# Substitutions in a minibinder against a YbaK/EbsC family protein

The target is a YbaK/EbsC family protein from unclassified Candidatus Bathyarchaeota.

Target sequence: MFNHSLESFLQSKGVKFKVLAFKGSTITVEDAVKQLKVPKERIIKSILFVDEKGLPVLAVVTGDHRVDEEKLAKACGAKKVRKARPKAVKNITGYEVGALPPLGHKKPIKTFIDPKVMKYETVFGGGGAINKLLEIDPQDLKRLTNATIATISMK

Starting minibinder sequence: MSIKEIEKEVISLFYELFNALAERFEVLDVKVEVDEKNEKIYATVLVFDKELNRERNAYYEYDLKKDPNGDFKRRYGYLENSNGELEEVDF

A model of the two together, with the target as the first chain:
């Protein structure tokens, strides 16, 4: 059975990371900025989509941008994509929609990372609970997910 | 699909969404407006923010035309902050 602990997964991979816990929740970019006092560009959002066949695709973009669904569909070779419903997010990834980390899911998910994510030495994303954030090197994130770097964001 | 059927489906999406976020939010009301002329659906979701101990509005926009999977495609979602400004959200 898949281990639901993000920390255990990352520790087994031998990468440098931190899972930060807060008294308040961190489910919005505004929440995360207030807690971390870092620019939105260092905050990443992990958003699960499904294509026209129902196959999952994970998009990772910076907090100051949004996912461009047409660019994401083109990058993954799909006709169209839409945001996954909350139950699908939980079932596919093992995490709730407000806490979704960019990796460590129940099963590997085809992942696309916007180039802006790669700009910084560390980024902050969902940490597996609504009050937790993951600090990780985006190079490790890319390697561990076998992600494709593709322009998938817009302002 | 009738306007009433569209409203019912969209309302159920928001209860599903905010049930997944129930540690923080409780849905108090959902208002849905179908704009057939512009082919859009607008939703206003009133939630109680348990962390901030106050009500907040969330605003959502969908395309009226369903995607090939039979779901309404969400274009935008916004959550009103304490300053009355809108923060875009991905949930």

All structures and effects described here are derived from computational predictions rather than measured.

1. The first round is L13T + E16Y, in the binder's first helix. Leu13 rests against target Arg85, while Glu16 touches target Arg85 and Pro86 and hydrogen-bonds to the backbone of Lys87. Predicted affinity decreases sharply, and the model cannot place the binder reliably. Losing a nonpolar surface or an acid beside this basic loop could each be responsible.

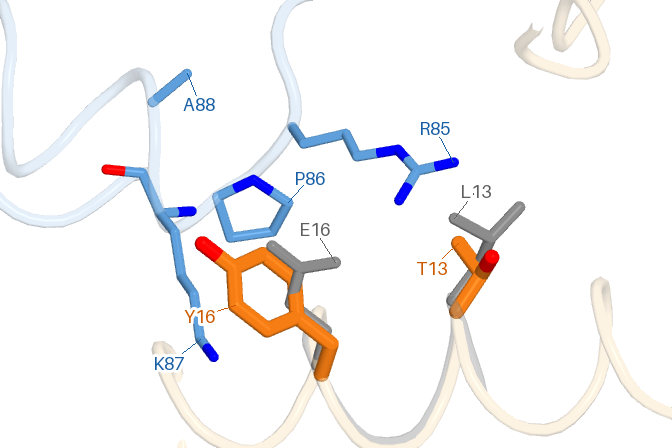
L13T + E16Y overlaid on the parent pose near target Arg85, Pro86 and Lys87, with old side chains gray, new ones orange and target residues blue. Each close-up shows one of several predicted models, with close polar atoms joined by dashes; only those that persist from model to model count as bonds in the text.

2. Next comes N69I + N81I + F91Y. Binder Asn69, in a loop, hydrogen-bonds to the backbone of target Asp51; Asn81 grazes target Glu30, and the terminal Phe91 lies against target Thr28. The combination is expected to hurt badly. No dependable binding arrangement emerges. Isoleucine cannot make asparagine's side-chain hydrogen bond, although any of the substitutions might contribute.

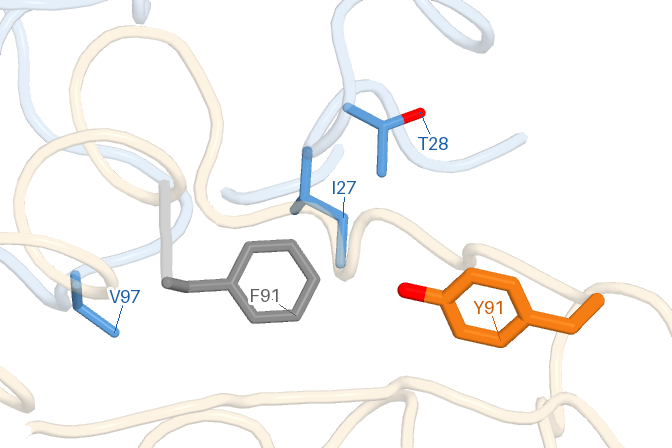
F91Y overlaid on the parent pose, with target Ile27, Thr28 and Val97.

3. N69R + L79Y + F91Y alters the binder's contacts with target Asp51 and Thr28, along with Leu79, a strand residue that only brushes Thr28. This set is predicted to be very harmful, and the binder's position is uncertain. Arginine can donate hydrogen bonds but may be too long for this site; its effect cannot be separated from those of the tyrosines.

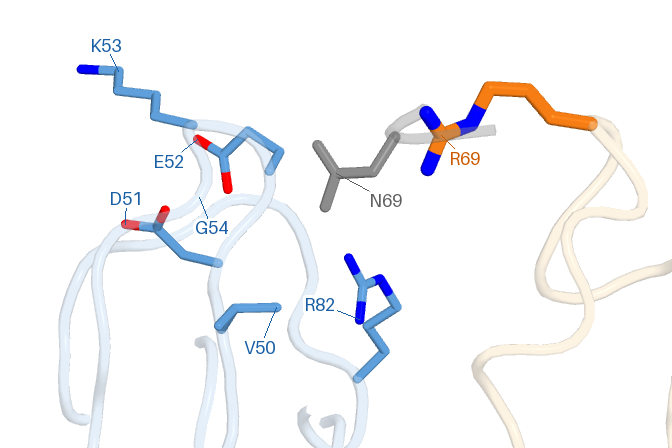
N69R overlaid on the parent pose, with target Asp51, Glu52, Lys53 and Arg82.

4. R75Y falls in the binder's fourth strand, where Arg75 hydrogen-bonds through its backbone to target Arg66. Predicted affinity is essentially unchanged, and the parent sequence stays. Tyr75 makes only glancing contact with Arg66, so neither the arginine nor that hydrogen bond appears essential.

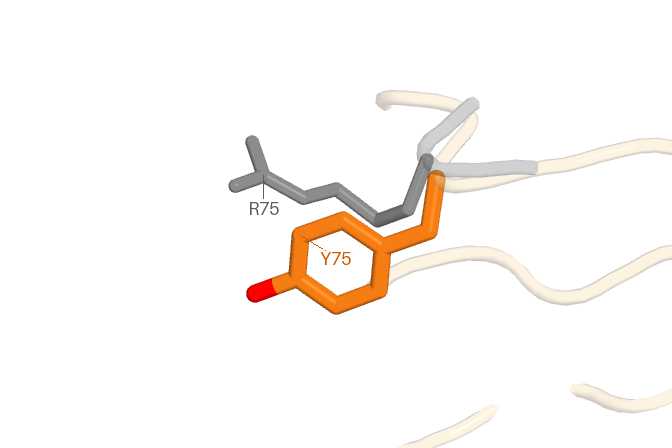
R75Y, with no target residue near enough to be drawn.

5. N69L changes only the binder residue that hydrogen-bonds to the backbone of target Asp51. A large decrease in predicted affinity follows, with no trustworthy placement of the binder. Leucine is near asparagine in size but lacks its amide, which suggests that the polar contact matters. This loss alone could account for rounds 2 and 3.

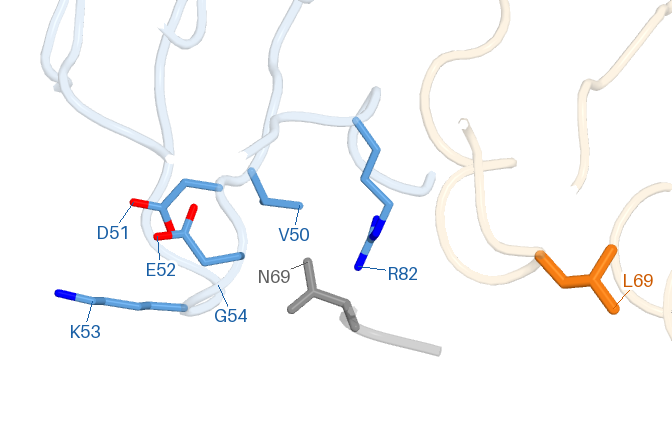
N69L overlaid on the parent pose, with target Asp51, Glu52, Lys53 and Arg82.

6. In R24K + N69K, lysines replace binder Asn69, the partner of target Asp51, and the helical Arg24. The arginine hydrogen-bonds to target Ser25, leans on Ile27 and forms a salt bridge with Asp31. The pair is expected to hurt. The binder adopts a different pose, in which neither lysine holds a lasting contact. Lysine may be unable to reproduce arginine's spread of interactions, but the loss of Asn69 could be explanation enough.

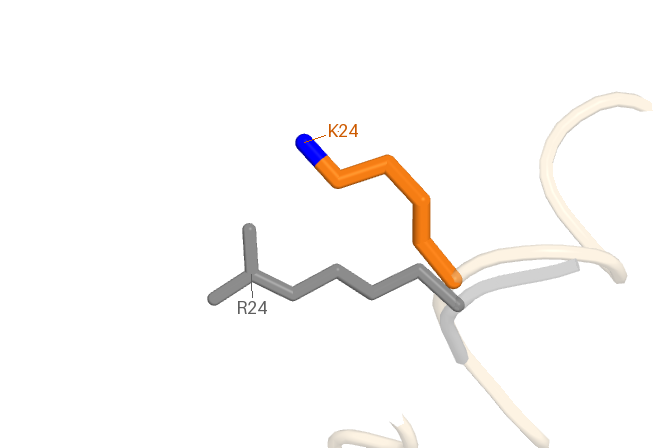
R24K with the parent binder overlaid on the new pose and no target residue near enough to be drawn.

7. E51Q neutralizes a binder loop residue that lies against target Gly24 and Ser25 and hydrogen-bonds to both the backbone and the side chain of Ser25. The substitution is predicted to be harmless but offers no gain, and it is not kept. Gln51 retains the Gly24 contact and the bond to the Ser25 backbone, so the charge seems dispensable.

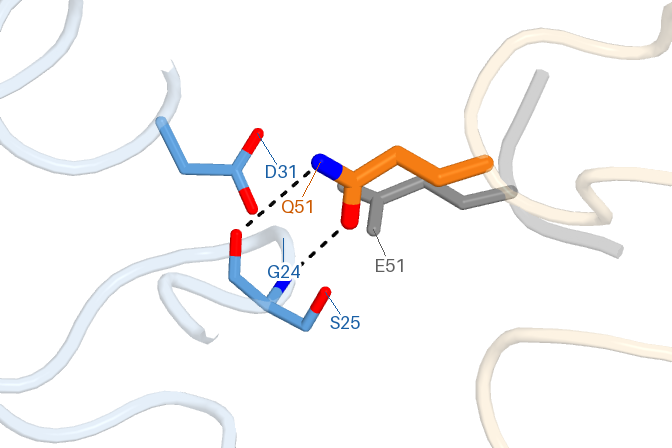
E51Q with target Gly24, Ser25 and Asp31.

8. E51A trims the same binder side chain, the partner of target Gly24 and Ser25, to a methyl group. Predicted affinity decreases. Ala51 scarcely reaches Ser25, and the hydrogen bonds from binder Glu87 to target Thr28 and binder Asp90 to target Lys83 also disappear. Taken with round 7, this suggests that the position needs length and a polar tip.

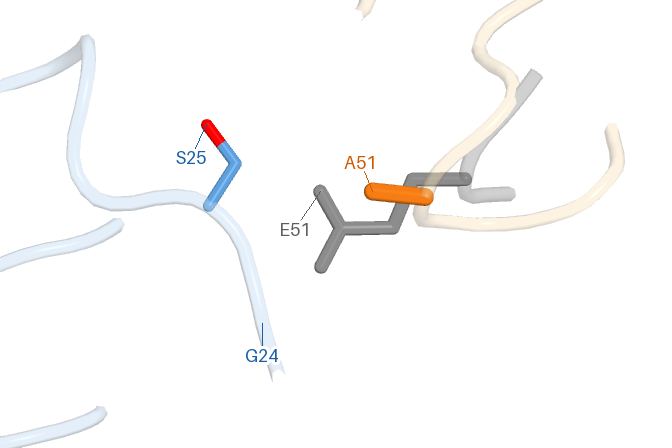
E51A with target Gly24 and Ser25.

9. D71E + R74Q changes two residues of one binder loop. Asp71 forms salt bridges with target Arg82 and Arg85, while Arg74 sits near the similarly charged target Lys83. The pair is expected to help greatly and becomes the parent sequence. Glu71 lies against both arginines and keeps the salt bridge to Arg85; Gln74 lightly touches target Glu69 and Lys83. Longer reach and relief of repulsion are both plausible causes, and this round cannot separate them.

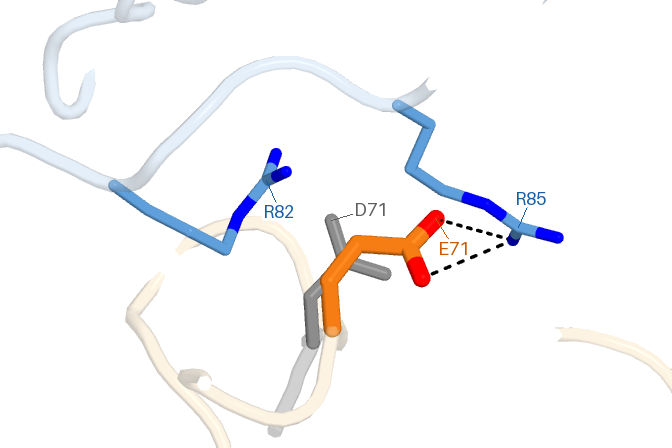
D71E with target Arg82 and Arg85.

10. E23K + F25K replaces binder Glu23, which rests on target Ile130, and Phe25, which just reaches target Ile27. Predicted affinity decreases steeply. Lys23 loses hold of Ile130 and Lys25 remains marginal, while the intervening binder Arg24 loses its bonds to target Ser25 and Asp31. Flanking that arginine with positive charges, or removing the aromatic ring, may disturb the end of the helix.

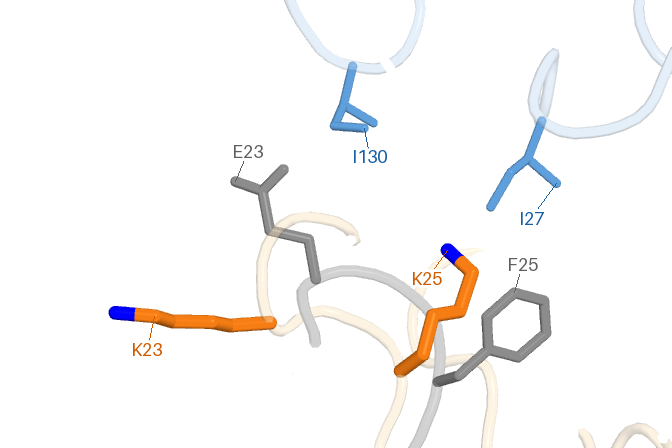
E23K + F25K with target Ile27 and Ile130.

11. N69Y + R75L + E87D spans several binder sites. Asn69 bonds to the backbone of target Asp51, the Arg75 backbone bonds to target Arg66, and Glu87 contacts and hydrogen-bonds to target Thr28 and the Glu30 backbone. The result is predicted to be strongly harmful. Tyr69 and Leu75 make no stable contacts, and Asp87 keeps only an unfavorable closeness to Glu30. Aspartate may be too short, though losing Asn69 is already a likely cause.

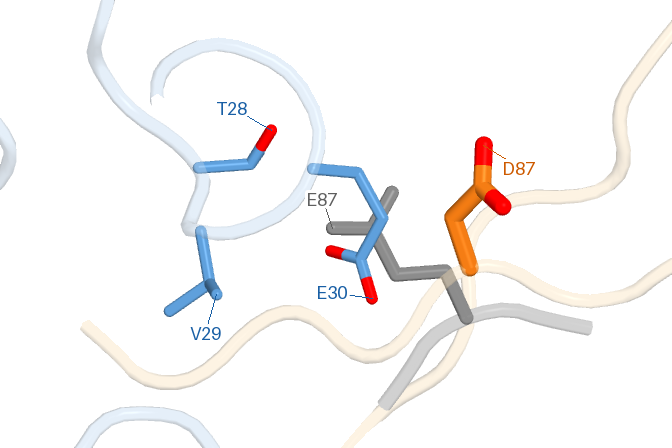
E87D with target Thr28, Val29 and Glu30.

12. E23Q removes the charge from the binder's helical contact with target Ile130. No appreciable effect on affinity is predicted, so the parent sequence stands. Gln23 sits on Ile130 as glutamate does, suggesting that shape matters more here than negative charge.

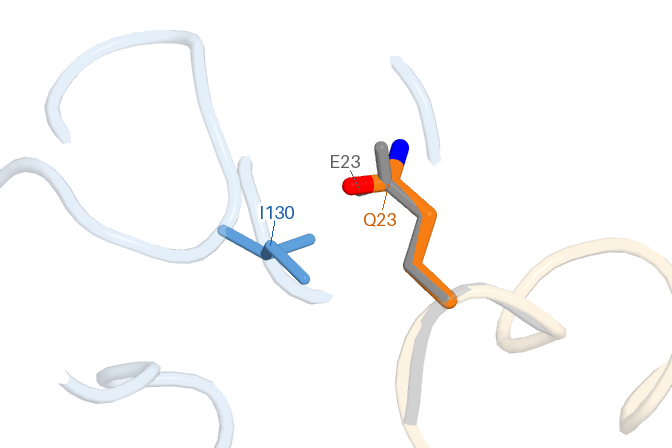
E23Q with target Ile130.

13. L13Q puts an amide in place of the binder leucine that lies against target Arg85. It is expected to hurt considerably. Gln13 still touches Arg85, but nearby binder Glu16 loses its packing against target Pro86 and Lys87. Leucine probably helps seat the helix in a way that polar residues cannot, which would also fit the threonine of round 1.

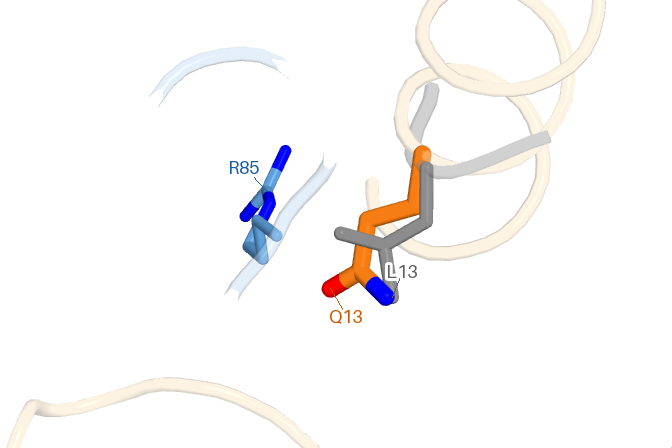
L13Q with target Arg85.

14. Y76R changes a residue in the binder's fourth strand whose ring lies against target Arg66. Predicted affinity increases, and the substitution joins the parent sequence. Arg76 still packs against Arg66, now bringing like charges together. Arginines can stack, but the contacts do not explain the gain.

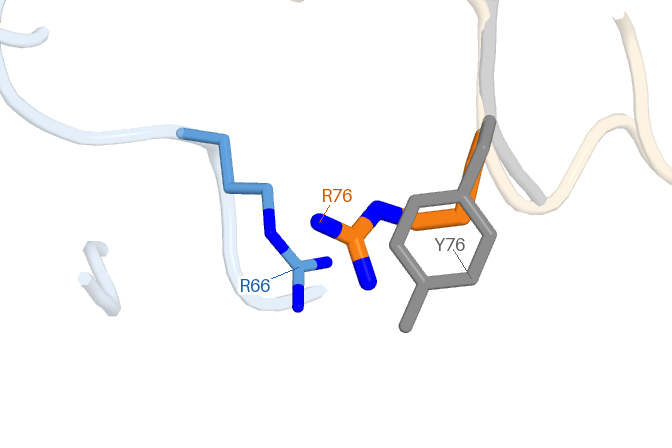
Y76R with target Arg66.

15. L17I swaps the binder's helical leucine on target Pro86 for its isomer. The substitution is predicted to be helpful and is carried forward. Ile17 keeps the proline contact. Elsewhere, binder Lys73 settles against target Arg82, binder Gln74 and Asp90 gain a hydrogen bond and a salt bridge, respectively, with target Lys83, and binder Phe91 leaves target Thr28. The different branching may subtly reseat the binder.

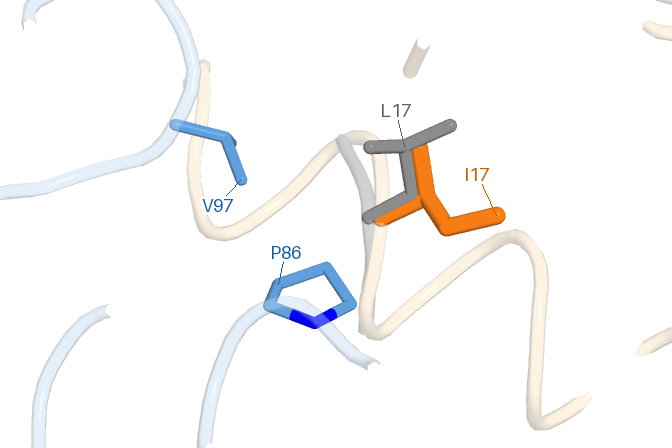
L17I with target Pro86 and Val97.

16. E26K + V27L + N81K alters the binder's strands. Glu26 and Val27 have no persistent contact with the target, and Asn81 skims target Glu30. The set is expected to help and becomes the parent sequence. Lys81 packs against Glu30 and forms a salt bridge with it, while Lys26 and Leu27 remain out of contact. Binder Glu87 gives up its bonds to the target backbone, and Asp90 its salt bridge to target Lys83. The new charge pair is a plausible source of the gain, but it is not tested alone.

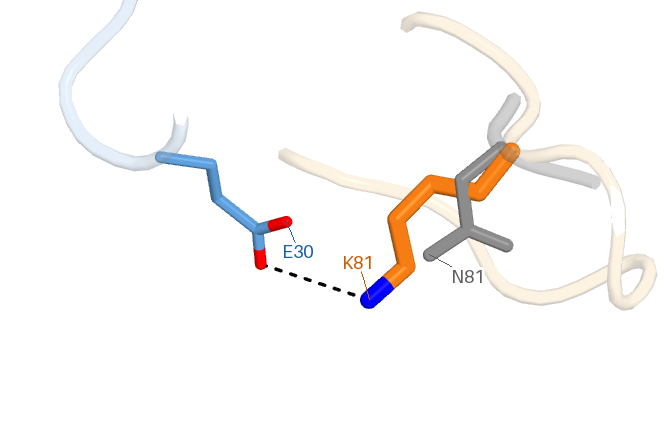
N81K with target Glu30.

17. E16D + E71R changes two binder acids that form salt bridges with target Arg85. Glu16 also contacts target Pro86 and Lys87, and Glu71 rests on target Arg82. Predicted affinity decreases greatly, so the parent sequence is retained. Asp16 only brushes Pro86, and Arg71 presses a positive charge against both target arginines. Insufficient reach and repulsion are both likely contributors.

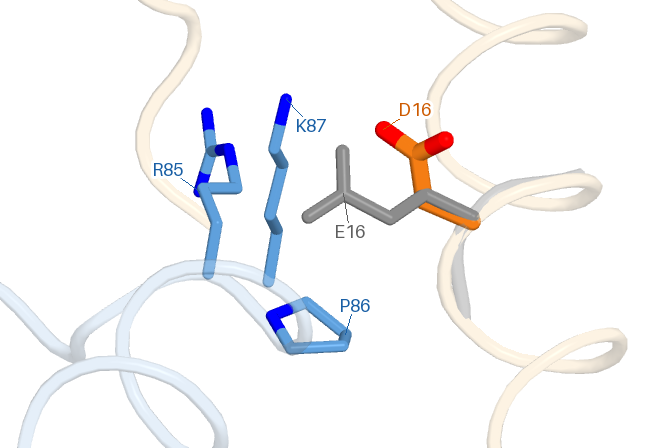
E16D with target Arg85, Pro86 and Lys87.

The best design is that of round 16, carrying L17I + E26K + V27L + D71E + R74Q + Y76R + N81K. Its interface is modelled with confidence, and its predicted binding is much better than that of the starting design.

Final sequence: MSIKEIEKEVISLFYEIFNALAERFKLLDVKVEVDEKNEKIYATVLVFDKELNRERNAYYEYDLKKDPNGEFKQRRGYLEKSNGELEEVDF

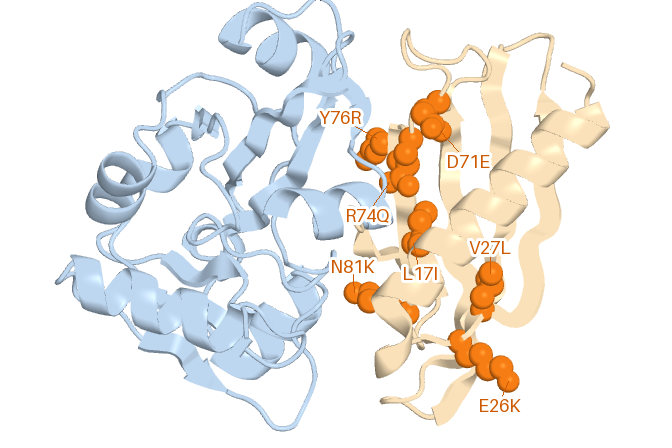
The whole final complex, with the target pale blue, the binder pale orange and the side chains that differ from the start as orange spheres.

Against the target's basic stretch from Arg82 to Lys87, the predictions favor nonpolar packing from binder Leu13 and Ile17, long acidic side chains at positions 16 and 71, and a neutral glutamine at 74, although the last three preferences rest on combined substitutions. They also favor Asn69 against the backbone of target Asp51, a long polar residue at binder position 51 beside target Ser25, arginine over tyrosine at 76 facing target Arg66, and probably a lysine at 81 facing target Glu30.

The modelled interface also uses binder Leu21 on target Ile27 and Val97, binder Arg24 on target Asp31, binder Glu87 on target Thr28, and binder Glu88 and Asp90 on target Arg66 and Lys45, none of which is tested alone. Binder positions 23 and 75 tolerate glutamine and tyrosine, respectively. The predictions argue against replacing binder Asn69, making position 13 polar or truncating position 51, and more tentatively against shortening Glu16 or Glu87 or adding positive charge at 23, 25 or 71.